Substitutions in a minibinder against Saccharopolyspora EspC

Target, the excreted virulence factor EspC: MASEENDLVAADIEALKKGGVDLTRIAETANSIYADLAHDCNAFAIEGDDDIAKTLRSKYEPGEKDGLEFLRMLGLSIGTDGEKVVDVGKTFDDMNSTANSEVTRGGRKA

Starting binder, 68 residues: MKKLAKRFLKFYKKLRGFLKDLAELLKKYIDKNQSDNKKIFELIDALEKQIKKYDEKIEALEEYIKNN

Predicted structure:
Amino acid sequence: MASEENDLVAADIEALKKGGVDLTRIAETANSIYADLAHDCNAFAIEGDDDIAKTLRSKYEPGEKDGLEFLRMLGLSIGTDGEKVVDVGKTFDDMNSTANSEVTRGGRKA
Amino acid sequence: MKKLAKRFLKFYKKLRGFLKDLAELLKKYIDKNQSDNKKIFELIDALEKQIKKYDEKIEALEEYIKNN
Repeated sequence: MASEENDLVAADIEALKKGGVDLTRIAETANSIYADLAHDCNAFAIEGDDDIAKTLRSKYEPGEKDGLEFLRMLGLSIGTDGEKVVDVGKTFDDMNSTANSEVTRGGRKA
Repeated sequence: MKKLAKRFLKFYKKLRGFLKDLAELLKKYIDKNQSDNKKIFELIDALEKQIKKYDEKIEALEEYIKNN
């Protein structure tokens, strides 16, 4: 599933550019949506653990993870042609690093 | 959880909207260029199938939120 979808997207990017599709705008939109949604997923990862929350997560969280990966791969594939590959991964890493740094510094606090 | 359900709804609506916009752009590309590119047709088909799956999830989430 993921490999075929990723291959199709990557293989067709140059043809779409030649045909006048605004791939830069599409990549910027995909990157923006990815960053927003990934932030929401991480911020709410500790939200609720009762039976109702577990049911909702089991129904919708797997598709959420697949969708995030699709957005990431699409933005990278198009962004590579426009040299924007690094931004999405960096944004996600920065958000995680900041949260970890403040929480996991056990012996030294500001 | 209505807050958790609304978060999932926001996710699938944004993603579906993006996939829908992308599929429409690809269809316009095919029409404008009379393209024989089979990979683009297959990409459009995959996007529309995925949009259908997201529609089902969105509908279920909206019903859950409305009833709770």

The site is a long, mostly helical face of EspC, where hydrophobic residues such as Ile33, Leu37, Phe70 and Leu71 lie beside the acidic Asp36, Asp40 and Glu64. The binder has two helices, and the first makes most of the starting contacts. All structures and changes in binding described here come from computation, not measurement.

The first variant changes binder phenylalanine 18 to tyrosine and is predicted to improve binding greatly. The phenylalanine sits among target Ile26, Ala30, Ile33, Phe70 and Leu74. With tyrosine the pose shifts: the ring meets target Val9, Ile13, Ile33 and Leu37, and hydrogen bonds form to Asn6 and Asp36. The gain probably comes from a ring that keeps hydrophobic neighbours while its hydroxyl finds polar partners. Tyr18 is carried forward.

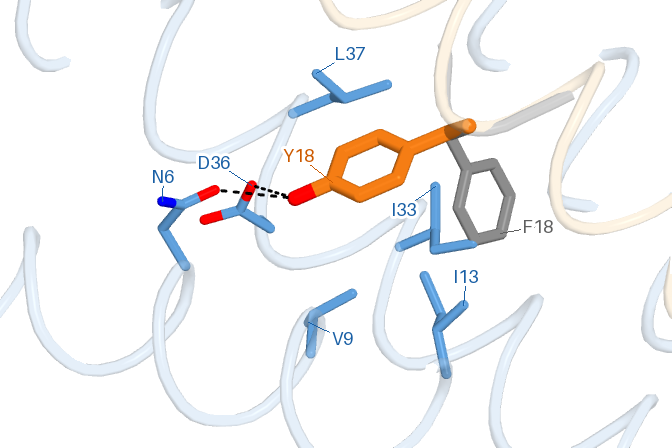
Phenylalanine 18 to tyrosine near target Asn6 and Asp36, with the old binder laid onto the new pose (old side chain gray, new orange, target blue). Dashes in these pictures mark polar contacts in a single prediction; some don't hold up in repeat predictions, and the text doesn't count them.

Next come arginine 7 to tryptophan, leucine 25 to tyrosine, isoleucine 40 to phenylalanine and alanine 46 to tryptophan. The variant scores far below the best design so far. No reliable pose emerges, so its contacts are unknown. All the original residues touch the target, and bulky rings may not fit in their place, as where binder Ala46 meets target Phe70.

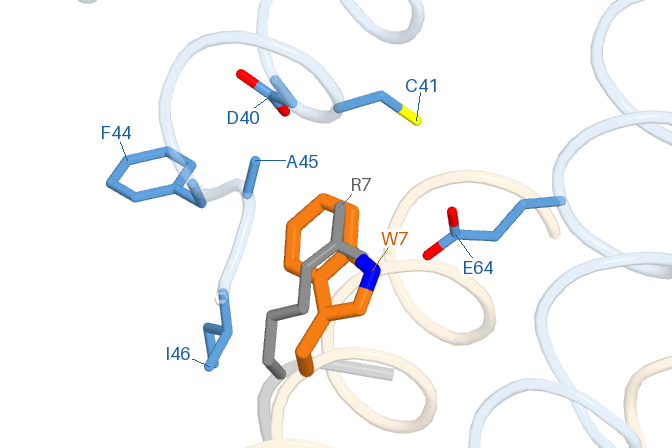
Arginine 7 to tryptophan, laid onto the earlier pose, near target Phe44 and Glu64.

Combining arginine 7 to phenylalanine, tyrosine 12 to lysine, leucine 47 to phenylalanine and alanine 60 to glycine is computed to be highly unfavorable. Binder Phe7 still touches target Phe44, but lacks the arginine's salt bridge to Glu64 and its hydrogen bonds to the target backbone. Binder Lys12 holds on to target Tyr60 but loses Gly63 and Glu64. These losses may all contribute, and glycine may also loosen the second helix.

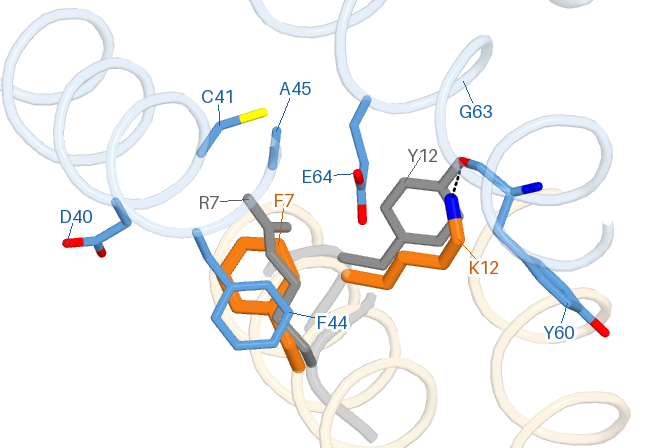
Arginine 7 to phenylalanine and tyrosine 12 to lysine, with target Phe44, Tyr60 and Glu64.

A variant with methionine 1 to serine, tyrosine 12 to phenylalanine, lysine 14 to arginine and tyrosine 18 to phenylalanine is expected to be a weaker binder. The pose shifts, and binder Phe18 returns to target Ala30 and Leu74, without the hydrogen bonds to Asn6 and Asp36. Binder Arg14 pairs with target Asp36 but drops the lysine's links to Asn6 and Asp40. Given the first variant, the missing hydroxyl at position 18 is a likely cause.

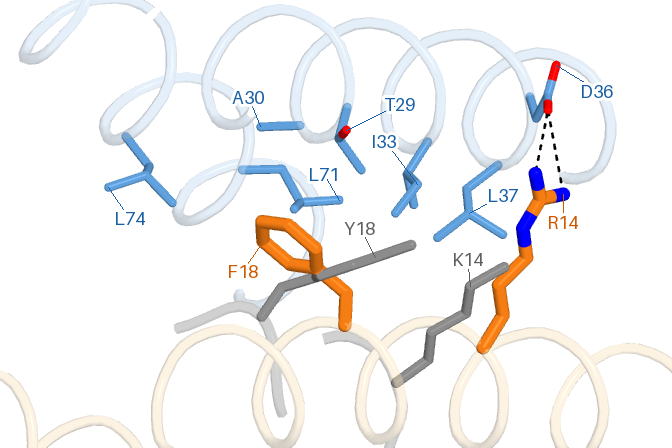
Tyrosine 18 to phenylalanine and lysine 14 to arginine, with target Ile33, Asp36 and Leu74.

Changing asparagine 33 to histidine leaves the score about level. At the end of the binder's first helix, a glancing contact with target Val21 becomes a hydrogen bond to its backbone. Meanwhile binder Lys28 loses its hydrogen bonds to the nearby target backbone, so the effects may cancel.

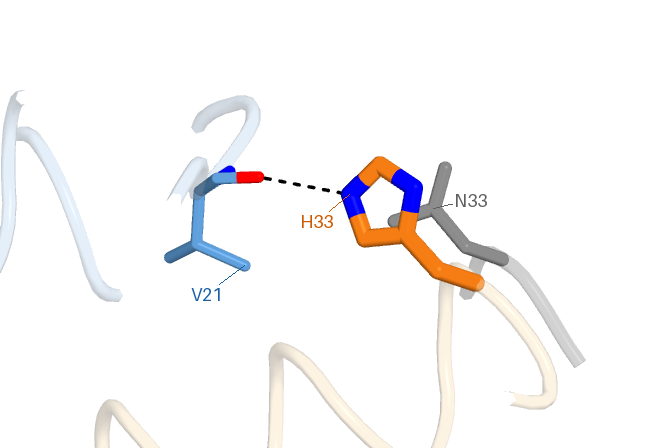
Asparagine 33 to histidine beside target Val21.

Together, methionine 1 to glutamate, arginine 7 to isoleucine, phenylalanine 11 to valine and leucine 15 to phenylalanine are computed to be roughly neutral. The small binder Val11 gives up target Leu37, Cys41 and Leu68, but binder Phe15, a helical turn away, now covers them. One ring seems to stand in for the other. The score holds even though binder Ile7 cannot pair with target Glu64 and binder Glu1 lies near the like charge of target Asp50.

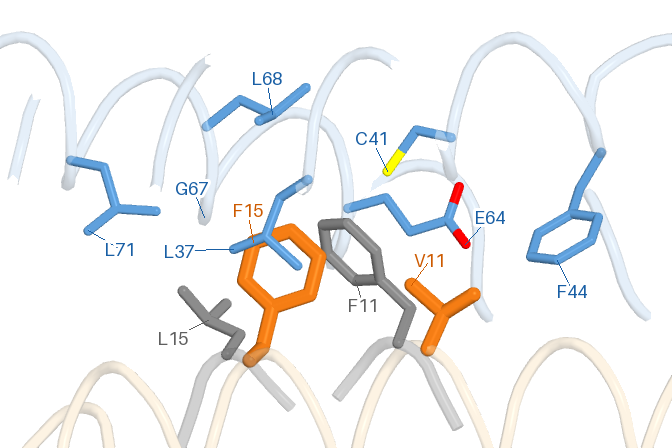
Leucine 15 to phenylalanine and phenylalanine 11 to valine, with target Leu37, Cys41 and Leu68.

On its own, arginine 7 to histidine is predicted to make little difference to binding. The histidine stays against target Phe44 and replaces the salt bridge to Glu64 with a hydrogen bond, while the bonds to the target backbone disappear. A smaller polar side chain apparently serves about as well here.

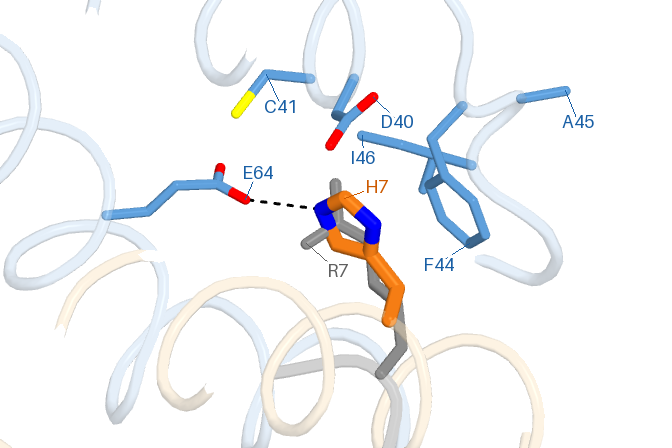
Arginine 7 to histidine near target Phe44 and Glu64.

When arginine 7 to histidine is joined by phenylalanine 8 to tyrosine, phenylalanine 11 to methionine and lysine 28 to asparagine, the result is inferior by the score. Binder Tyr8 keeps the same neighbours, but Met11 no longer reaches target Cys41 or Leu68. The short binder Asn28 has no lasting contact, whereas lysine lay along target Lys17 and Val21. Thinner packing at both places may explain the drop.

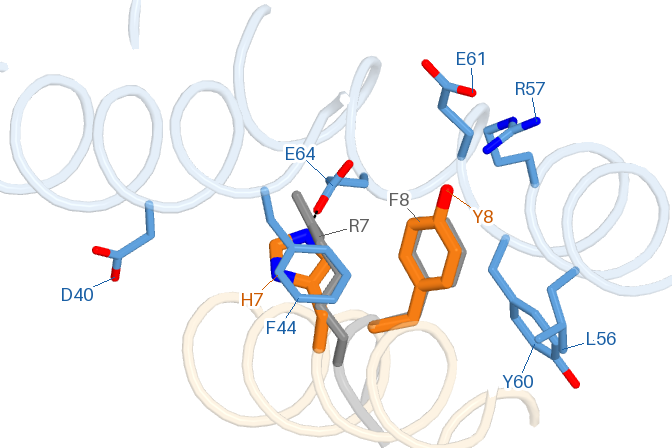
Phenylalanine 8 to tyrosine and arginine 7 to histidine, with target Phe44, Tyr60 and Glu64.

Another combination, arginine 7 to histidine, phenylalanine 11 to isoleucine, lysine 28 to leucine and leucine 47 to arginine, is predicted to impair binding. Binder Ile11 loses target Leu68, and binder Leu28 retains only target Lys17. On the second helix, Arg47 brings a charge against the hydrophobic target Phe70. Any of these could be costly, and their effects cannot be separated.

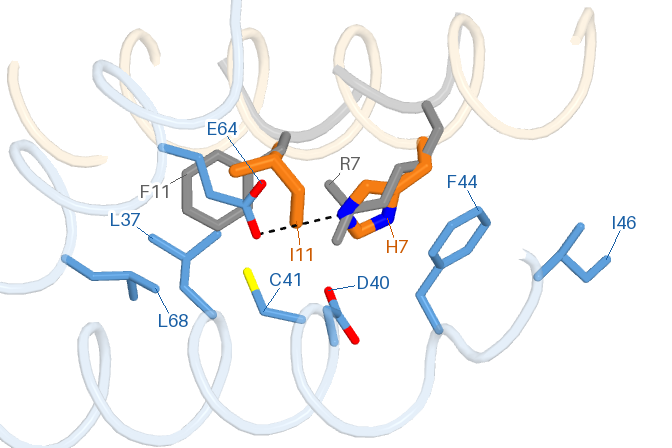
Arginine 7 to histidine and phenylalanine 11 to isoleucine, with target Leu37, Phe44 and Leu68.

With lysine 28 to methionine alone, the score is essentially unchanged. Methionine is long enough to rest on target Lys17 and Val21, but lacks the lysine's hydrogen bonds to the backbone of target Leu16, Lys17 and Gly19. Those bonds therefore seem to add little.

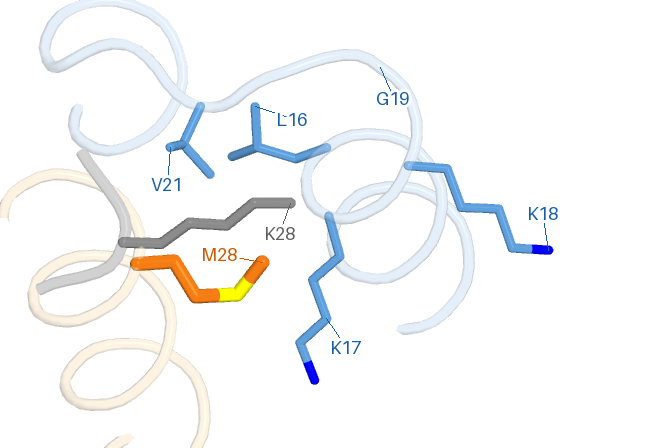
Lysine 28 to methionine near target Lys17, Gly19 and Val21.

The substitution of lysine 3 to proline scores about the same as the best design so far. Either residue only grazes target Ile46. Proline is often tolerated in the first turn of a helix, which may be why it does no evident harm.

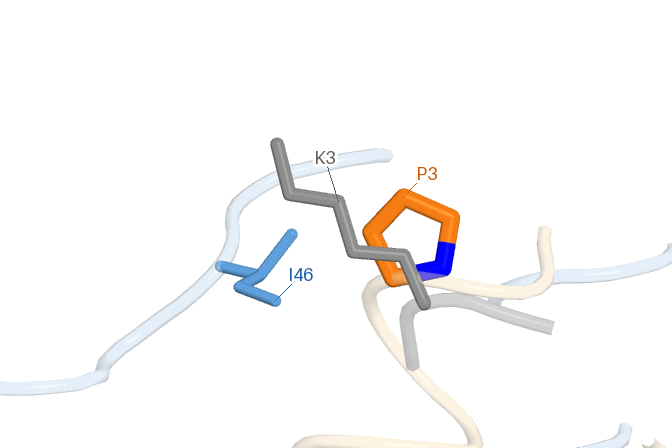
Lysine 3 to proline beside target Ile46.

A variant carrying leucine 4 to proline, phenylalanine 11 to leucine, leucine 43 to isoleucine and leucine 61 to alanine is expected to bind about equally well. Binder Pro4 loses target Ala53, Leu11 keeps only target Cys41, and Ile43 loses target Ile78, while Ala61 still meets target Tyr60. The contacts do not explain why these losses cost so little. The best design so far still differs from the start only by Tyr18.

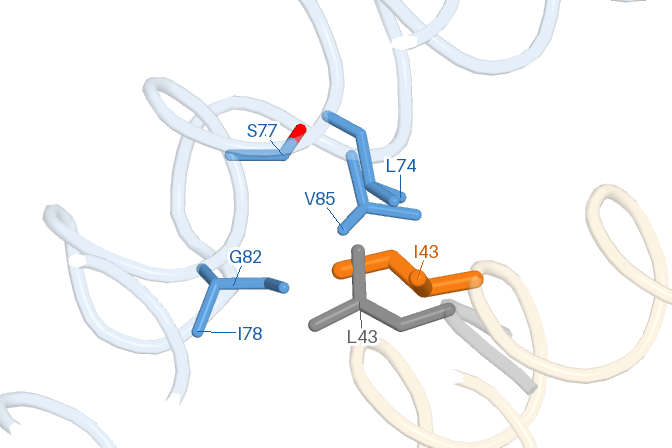
Leucine 43 to isoleucine among target Leu74, Ile78 and Val85.

The set of methionine 1 to serine, phenylalanine 8 to tyrosine, asparagine 33 to histidine and lysine 39 to isoleucine is superior by the score. On the binder's second helix, Lys39 hardly reached target Glu83, whereas Ile39 lies against target Gly82, Glu83 and Val85. Binder Ser1 and Tyr8 lose some packing, and His33 only brushes target Val21. The new nonpolar contact with the target loop is a plausible source of the gain, though no variant isolates it. All four substitutions are carried forward.

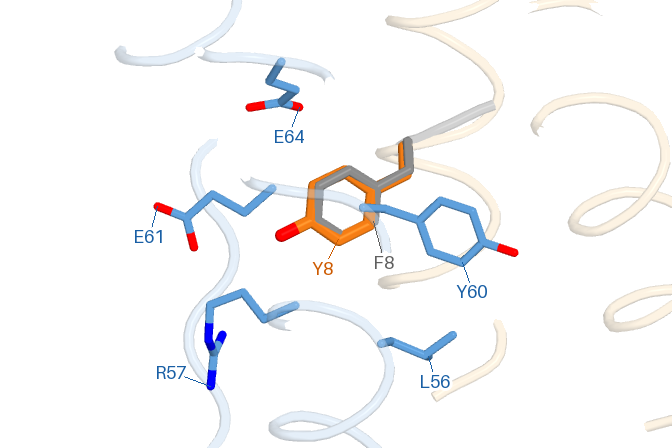
Phenylalanine 8 to tyrosine near target Arg57, Tyr60 and Glu61.

On this new background, tyrosine 12 to phenylalanine is computed to be about neutral. The ring stays against target Tyr60, Gly63 and Glu64, and only the hydrogen bond to the Tyr60 backbone goes. Unlike the hydroxyl at binder position 18, this one appears dispensable. The design keeps Tyr12.

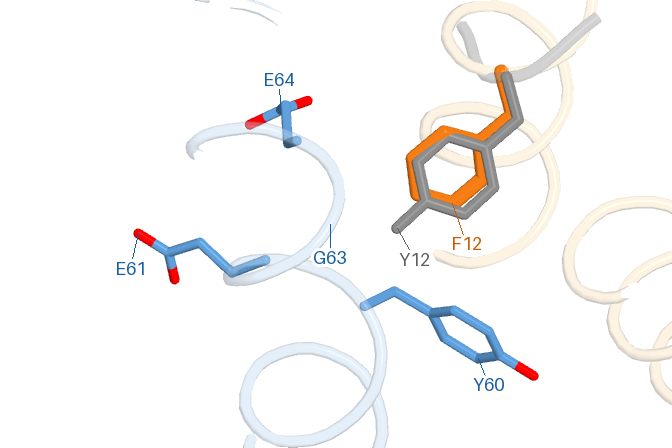
Tyrosine 12 to phenylalanine, with target Tyr60, Gly63 and Glu64.

Changing tyrosine 18 to serine, leucine 22 to tryptophan, tyrosine 29 to glutamate and alanine 46 to lysine is predicted to impair binding severely. The variant cannot be placed on the target with confidence, so only the old contacts offer clues. Serine removes the ring of binder Tyr18, and tryptophan may crowd target Ala30 and Ile33. Glutamate would sit near the like-charged target Asp22, and lysine against target Phe70.

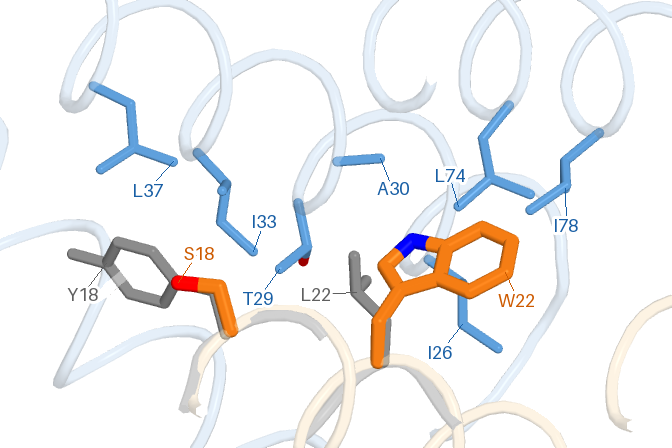
Leucine 22 to tryptophan and tyrosine 18 to serine, laid onto the earlier pose, near target Ala30, Ile33 and Leu37.

A variant with arginine 7 to histidine, leucine 15 to phenylalanine, lysine 32 to glutamate and leucine 47 to threonine scores above the best design so far. Binder Phe15 keeps target Leu37 and Leu71 and adds Gly67, whose lack of a side chain leaves room for a ring. Binder Glu32 hydrogen bonds to the backbone of target Val21, which the lysine scarcely touched. Binder His7 again bonds to target Glu64, while Thr47 draws back from target Phe70 and Leu74. Since His7 alone was neutral earlier, Phe15 and Glu32 are plausible but unproven contributors. All four substitutions are kept.

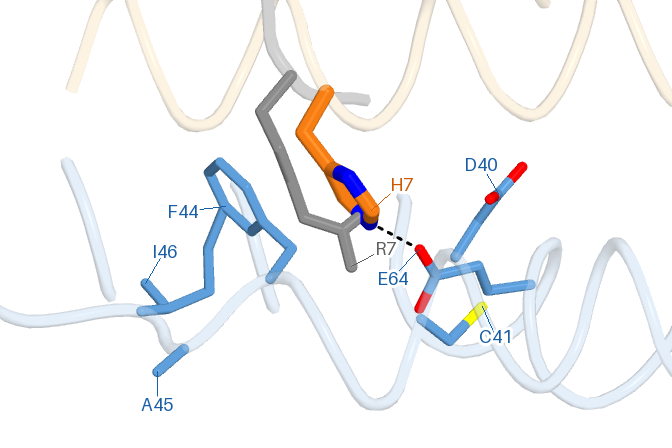
Arginine 7 to histidine, with target Cys41, Phe44 and Glu64.

This design is the best overall and scores far above the start, with a confidently predicted interface. It carries Ser1, His7, Tyr8, Phe15, Tyr18, Glu32, His33, Ile39 and Thr47.

Final binder: SKKLAKHYLKFYKKFRGYLKDLAELLKKYIDEHQSDNKIIFELIDATEKQIKKYDEKIEALEEYIKNN

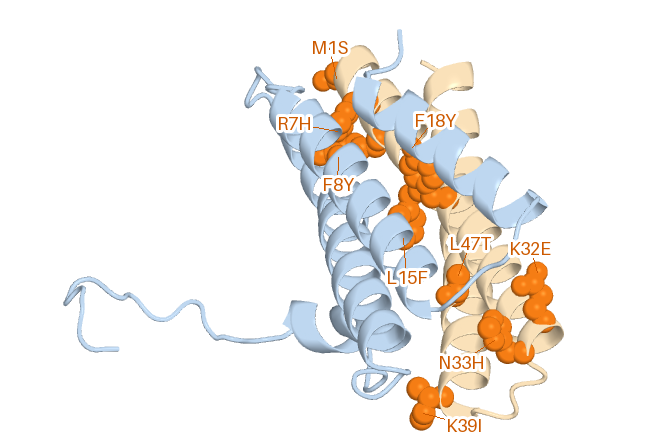
The final complex, with the target pale blue, the binder pale orange and the side chains that differ from the start as orange spheres.

The predictions favor a binder whose first helix lays aromatic side chains along EspC at positions 8, 11, 12, 15 and 18. The clearest preference is for tyrosine at 18, which combines hydrophobic packing with hydrogen bonds to target Asn6 and Asp36. Position 12 does as well without its hydroxyl, and position 11 accepts smaller hydrophobic residues in some combinations. Beside this strip, the favored designs meet the target's acids with lysine at 14 and arginine or histidine at 7. Near target Val21 they have a long side chain at 28, and the best adds hydrogen bonding from 32 and 33. The second helix contributes nonpolar residues at 39, 40, 43 and 46.

The predictions argue against removing Tyr18. On the weaker evidence of combined substitutions, they also disfavor large hydrophobic rings at binder positions 7, 22, 25, 40 and 46, an acid at 29, and a positive charge at 12 or facing target Phe70 from 46 or 47.